# A nanobody on the helical surface of a GTP-binding protein

The starting design is a nanobody (VHH) that lies against a helical surface of its target, a GTP-binding protein, using all three CDRs and part of its framework. All structures and outcomes here are computed predictions, untested by experiment.

Target sequence: MGISSHELHVEFPQYRDLIQELKSNDLKFNEKLQEYTHLDHEIEGLEKRDSPIGDDKLHRMKQKRAQLKDDLYQVLISNAKAS

Starting nanobody: DVQLVESGGGLVQAGGSLRLSCAASGFTFSDYNMYWGRQAPGKGREWVSGIFEYGGSTAYASSVKGRFTISRDNAKNTLYLQMNNLKPEDTALYYCARENGGLSGDDDYWGQGTQVTVSS

Numbering runs sequentially along each chain rather than following an antibody scheme. The nanobody's Tyr35, Trp47, Tyr95 and Trp110 form an aromatic patch around target Leu27 and Glu31. CDR2 lies farther along, over target Gln34, Glu35, His38 and Leu39. CDR3 brings acidic side chains to target Lys28 and Lys32 and reaches across to target Asp71 and Val75.

Each candidate mutates the working design, the best nanobody so far, and is compared with it.

## CDR1 and CDR2 around target Glu35

Asn33→His replaces a CDR1 side chain that hydrogen-bonds to target Glu35. The mutation is predicted to impair binding. The candidate has no reliable placement on the target, so any reason is an inference, but the larger ring may be unable to put a donor where the amide does.

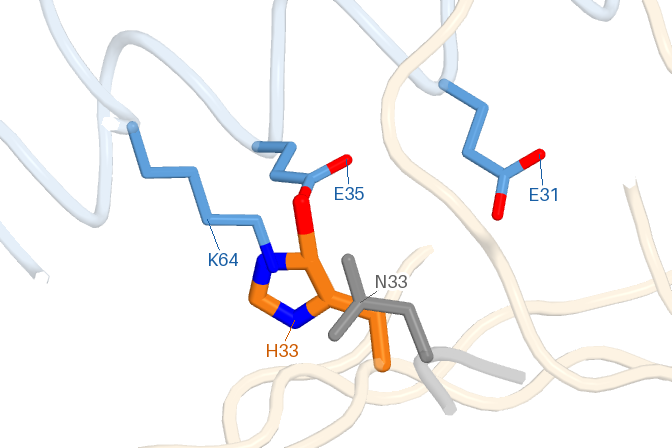
Asn33→His near target Glu31, Glu35 and Lys64, with the old side chain gray, the new one orange and target residues blue. Here and below, any dashes link polar atoms that lie close in one sampled model; the text counts only contacts that most of the models share.

Phe52→Leu changes the CDR2 ring resting against target Gln34, Glu35 and His38. The calculation disfavors it and leaves the pose uncertain. Leucine is still hydrophobic, but probably covers this stretch of helix less well than a broad, flat ring.

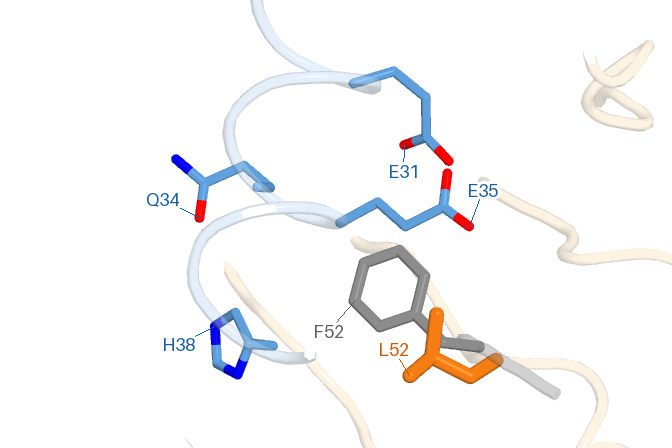
Phe52→Leu laid onto the earlier pose, with target Glu31, Gln34, Glu35 and His38.

## CDR3 at target Lys28 and Lys32

Ser104→Glu puts an acid where serine only grazes target Lys28. Predicted binding is essentially unchanged, and the serine stays. The glutamate also just brushes the lysine, with no salt bridge, suggesting that a nearby opposite charge counts for little without the geometry to pair.

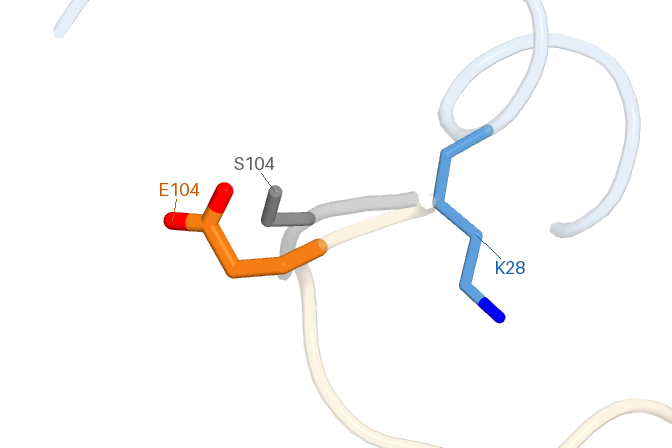
Ser104→Glu beside target Lys28.

Gly102→Pro alters a residue whose backbone hydrogen-bonds to target Lys32. This is predicted to weaken binding, and no dependable complex emerges. Proline removes the backbone NH and restricts the backbone angles, either of which could disturb the loop.

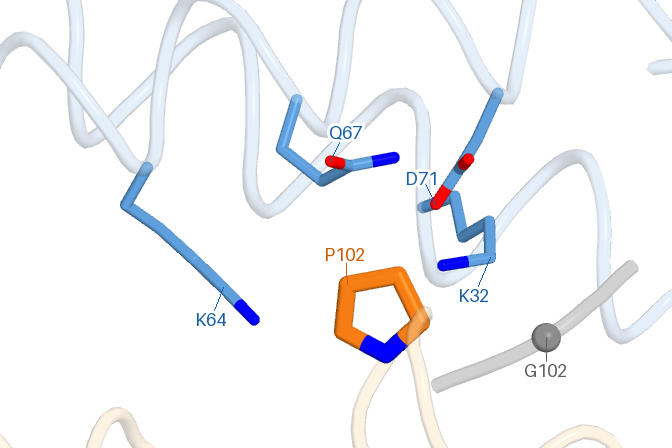
Gly102→Pro laid onto the earlier pose, with target Lys32, Lys64, Gln67 and Asp71.

Gly102→Ala adds a methyl group at the same backbone contact with target Lys32. It too is disfavored by the calculation, with the pose unresolved. Since alanine keeps the NH, the likelier explanation for both results is that the loop needs glycine's small size or conformational freedom.

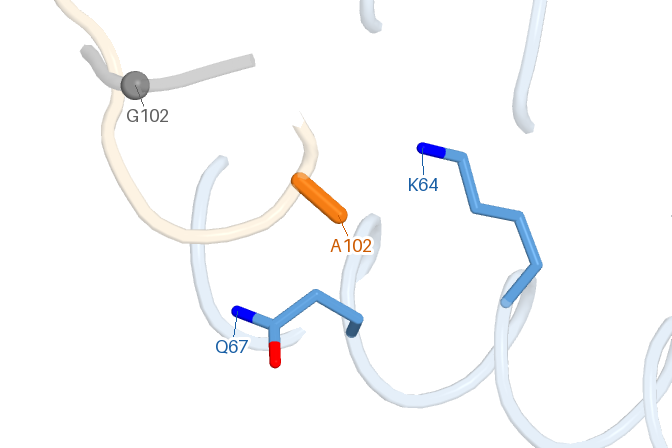
Gly102→Ala laid onto the earlier pose, with target Lys64 and Gln67.

Asp108→Leu replaces an acid that lies against target Lys28 and forms a salt bridge with it. The exchange is predicted to impair binding. The new contacts cannot be trusted, but leucine has no charge to offer the lysine, which is a plausible cause.

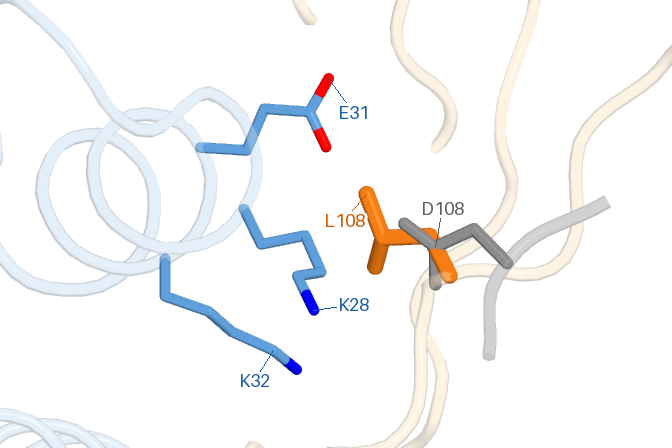
Asp108→Leu near target Lys28, Glu31 and Lys32.

## CDR2 along target His38 and Leu39

Ala59→Asn exchanges a methyl group touching target His38 for a larger, polar side chain. The candidate is disfavored by the calculation, which cannot place it with confidence. There may be too little room for an amide so close to the helix.

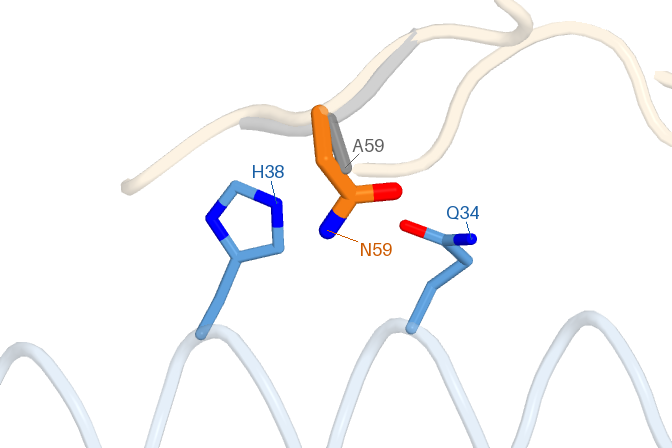
Ala59→Asn laid onto the earlier pose, with target Gln34 and His38.

Phe52→His puts a different ring at the contact with target Gln34, Glu35 and His38. It is predicted to weaken binding, and its placement is doubtful. Taken with the leucine result, this suggests that the site prefers phenylalanine's combination of size, flatness and nonpolar surface.

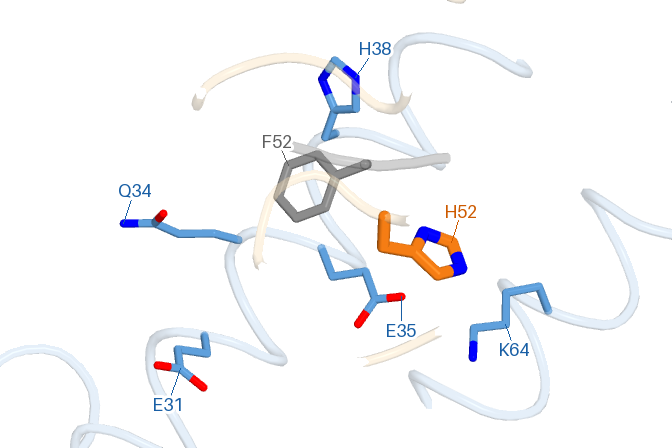
Phe52→His with target Glu31, Gln34, Glu35, His38 and Lys64.

Tyr54→Leu replaces the ring that leans on target Leu39. This mutation is predicted to improve binding and enters the working design. The leucine settles against a different patch, target Arg60, Met61 and Lys64. Methionine and the hydrocarbon stems of arginine and lysine probably make a good seat for a compact aliphatic group.

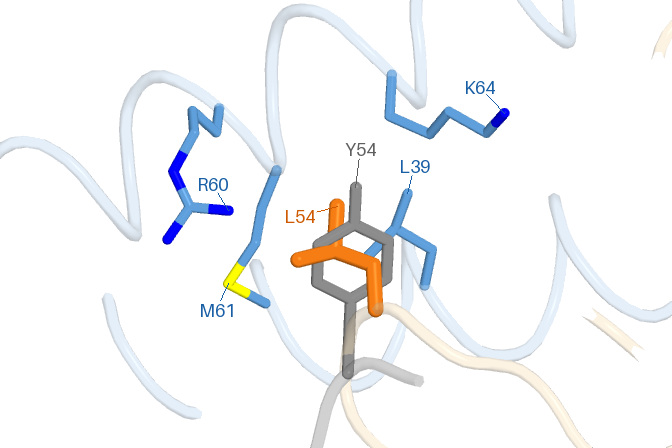
Tyr54→Leu among target Leu39, Arg60, Met61 and Lys64.

## CDR3 and CDR1 over target Leu27 to Lys32

Gly102→Pro comes up again in the Leu54 design, where the glycine only skims target Lys28 and Lys32. The calculation strongly disfavors it and finds no convincing pose. With no hydrogen bond to the target to lose in this model, loop geometry again seems the likely problem.

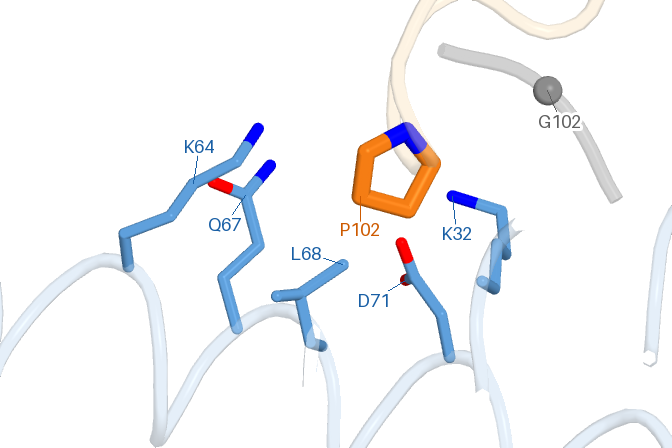
Gly102→Pro laid onto the earlier pose, with target Lys32, Lys64, Gln67, Leu68 and Asp71.

Tyr35→Asn substitutes a short amide for the CDR1 ring covering target Leu27 and Glu31. Binding is predicted to weaken greatly. The modelled complex is unreliable, though asparagine would plausibly leave a gap in the aromatic patch.

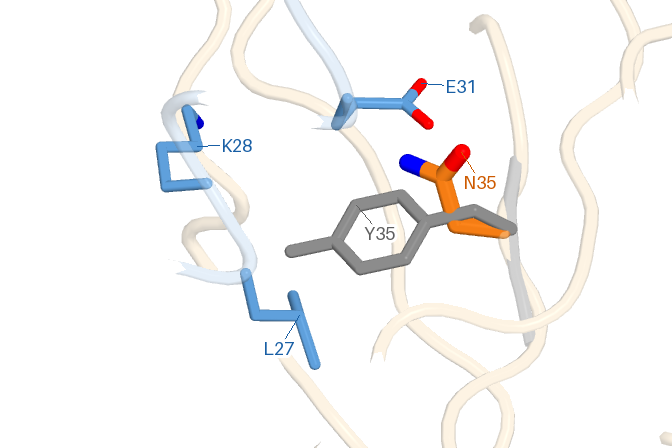
Tyr35→Asn laid onto the earlier pose, with target Leu27, Lys28 and Glu31.

Glu99→Asp shortens the CDR3 acid that forms salt bridges with target Lys28 and Lys32. It is favored by the calculation and joins Leu54 in the working design. The aspartate keeps only the bridge to target Lys28 and sits near the like charges of target Glu31 and Glu35, while nanobody Trp47 loses its hydrogen bond to target Glu31. These contacts do not explain the gain.

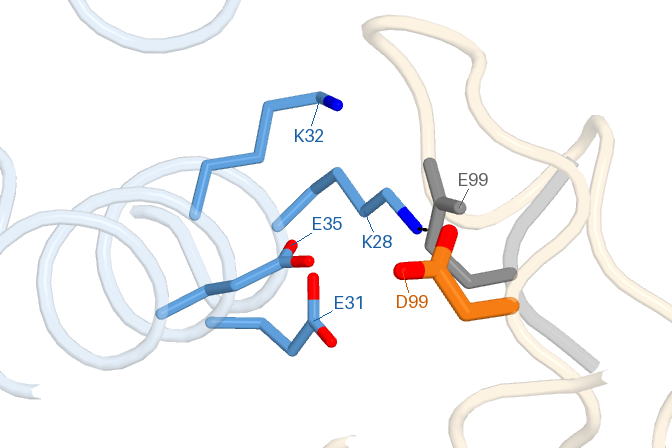
Glu99→Asp with target Lys28, Glu31, Lys32 and Glu35.

## The CDR2 turn

Gly55→Ser adds a side chain where glycine makes only glancing contact with target Glu42, Lys57 and Met61. The change is predicted to strengthen binding and is carried forward with Leu54 and Asp99. The serine rests on target Leu39, so it may recover packing given up when nanobody Tyr54 was replaced.

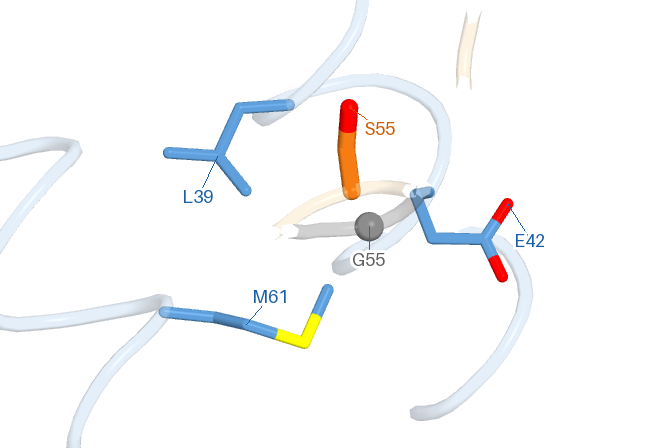
Gly55→Ser near target Leu39, Glu42 and Met61.

## The middle of CDR3

Leu103→Glu introduces a charge where leucine nestles against target Asp71 and Val75. It is predicted to impair binding severely, leaving no credible pose. A carboxylate would probably be repelled by the aspartate and make a poor partner for the nonpolar valine.

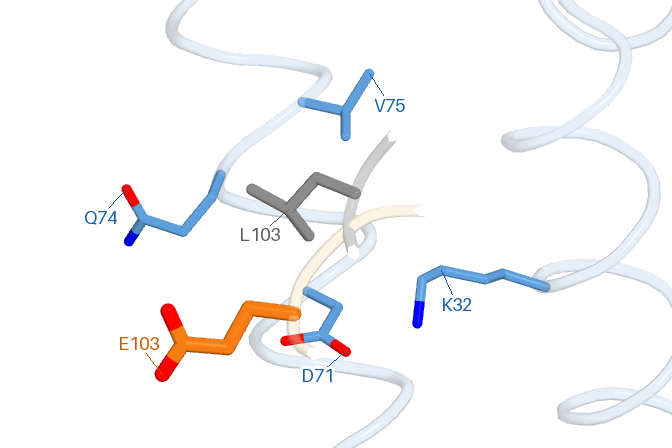
Leu103→Glu laid onto the earlier pose, with target Lys32, Asp71, Gln74 and Val75.

Ser104→His places a ring at the position that lightly touches target Lys28. The calculation has no clear preference, so the working design stands. Histidine is just as marginal against the lysine, although nanobody Arg45 now meets target Leu27. As with glutamate, the side chain here seems to contribute little.

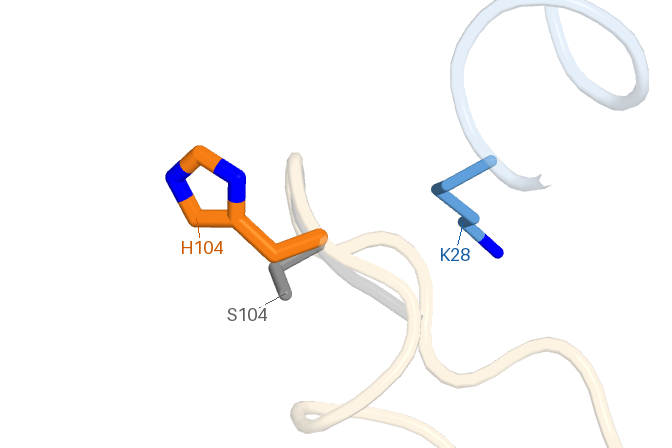
Ser104→His beside target Lys28.

Gly105→Pro stiffens the neighboring position, which also scarcely reaches target Lys28. Predicted binding stays about level, and the glycine is retained. The proline packs against that lysine, nanobody Gly101 gains a backbone hydrogen bond to target Lys32, and nanobody Leu103 also meets target Lys32. At target Leu27, nanobody Arg45 gains contact while Trp47 loses it. The rearrangement apparently brings no net benefit.

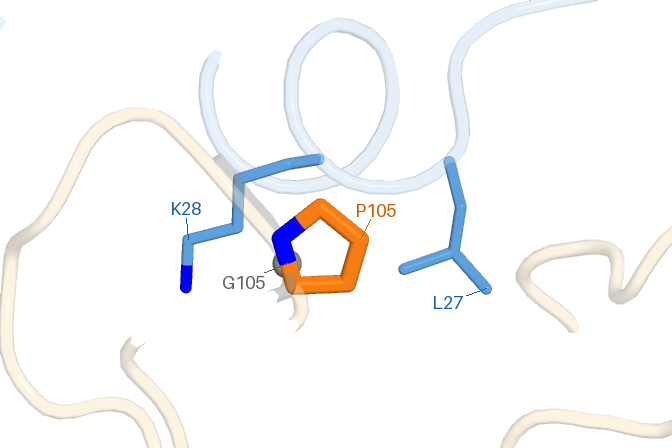
Gly105→Pro with target Leu27 and Lys28.

## CDR2 beside target His38

Ser57→Glu lengthens and charges a side chain that sits against target His38. The candidate is strongly disfavored by the calculation. The glutamate keeps the histidine contact but comes close to target Glu42, making repulsion between the acids the likely cause.

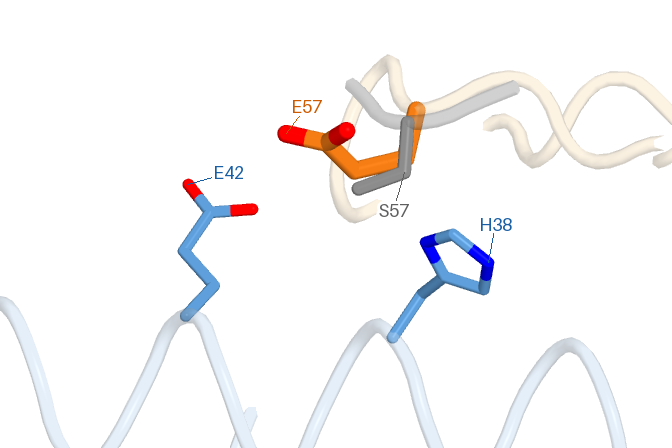
Ser57→Glu with target His38 and Glu42.

## The whole interface

The best design of the series is Tyr54→Leu/Gly55→Ser/Glu99→Asp. The calculation favors it by a wide margin over the start and models its interface with confidence.

Final nanobody: DVQLVESGGGLVQAGGSLRLSCAASGFTFSDYNMYWGRQAPGKGREWVSGIFELSGSTAYASSVKGRFTISRDNAKNTLYLQMNNLKPEDTALYYCARDNGGLSGDDDYWGQGTQVTVSS

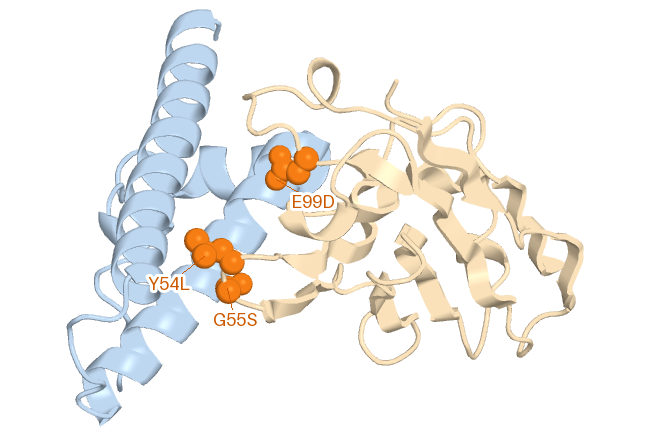
The final complex, with the target pale blue, the nanobody pale orange and the side chains that differ from the start as orange spheres.

The predictions favor a binder that covers the target from Leu27 to Glu35 with aromatic side chains. Nanobody Tyr35 and Phe52 are preferred over the replacements tried, and Trp47 and Trp110 extend that surface, though neither was mutated. Beside them, nanobody Asn33 supplies a compact hydrogen-bond partner for target Glu35.

In CDR2, the preference is for leucine at 54, against target Met61 and Lys64, and for small residues along target His38 and Leu39: serine at 55 and 57, and alanine at 59. In CDR3, it is for aspartates at 99 and 108 paired with target Lys28, glycine at 102 beside target Lys32, and a hydrophobic leucine at 103 reaching target Val75. Nanobody positions 104 and 105 accept the mutations tried without a predicted gain.

The predictions argue against shrinking nanobody Tyr35 or Phe52, enlarging Asn33, Ala59 or Gly102, and removing the charge of Asp108. Acids on the binder are favored where they can pair with target Lys28, and are best kept away from positions 57 and 103, which lie near target Glu42 and Asp71.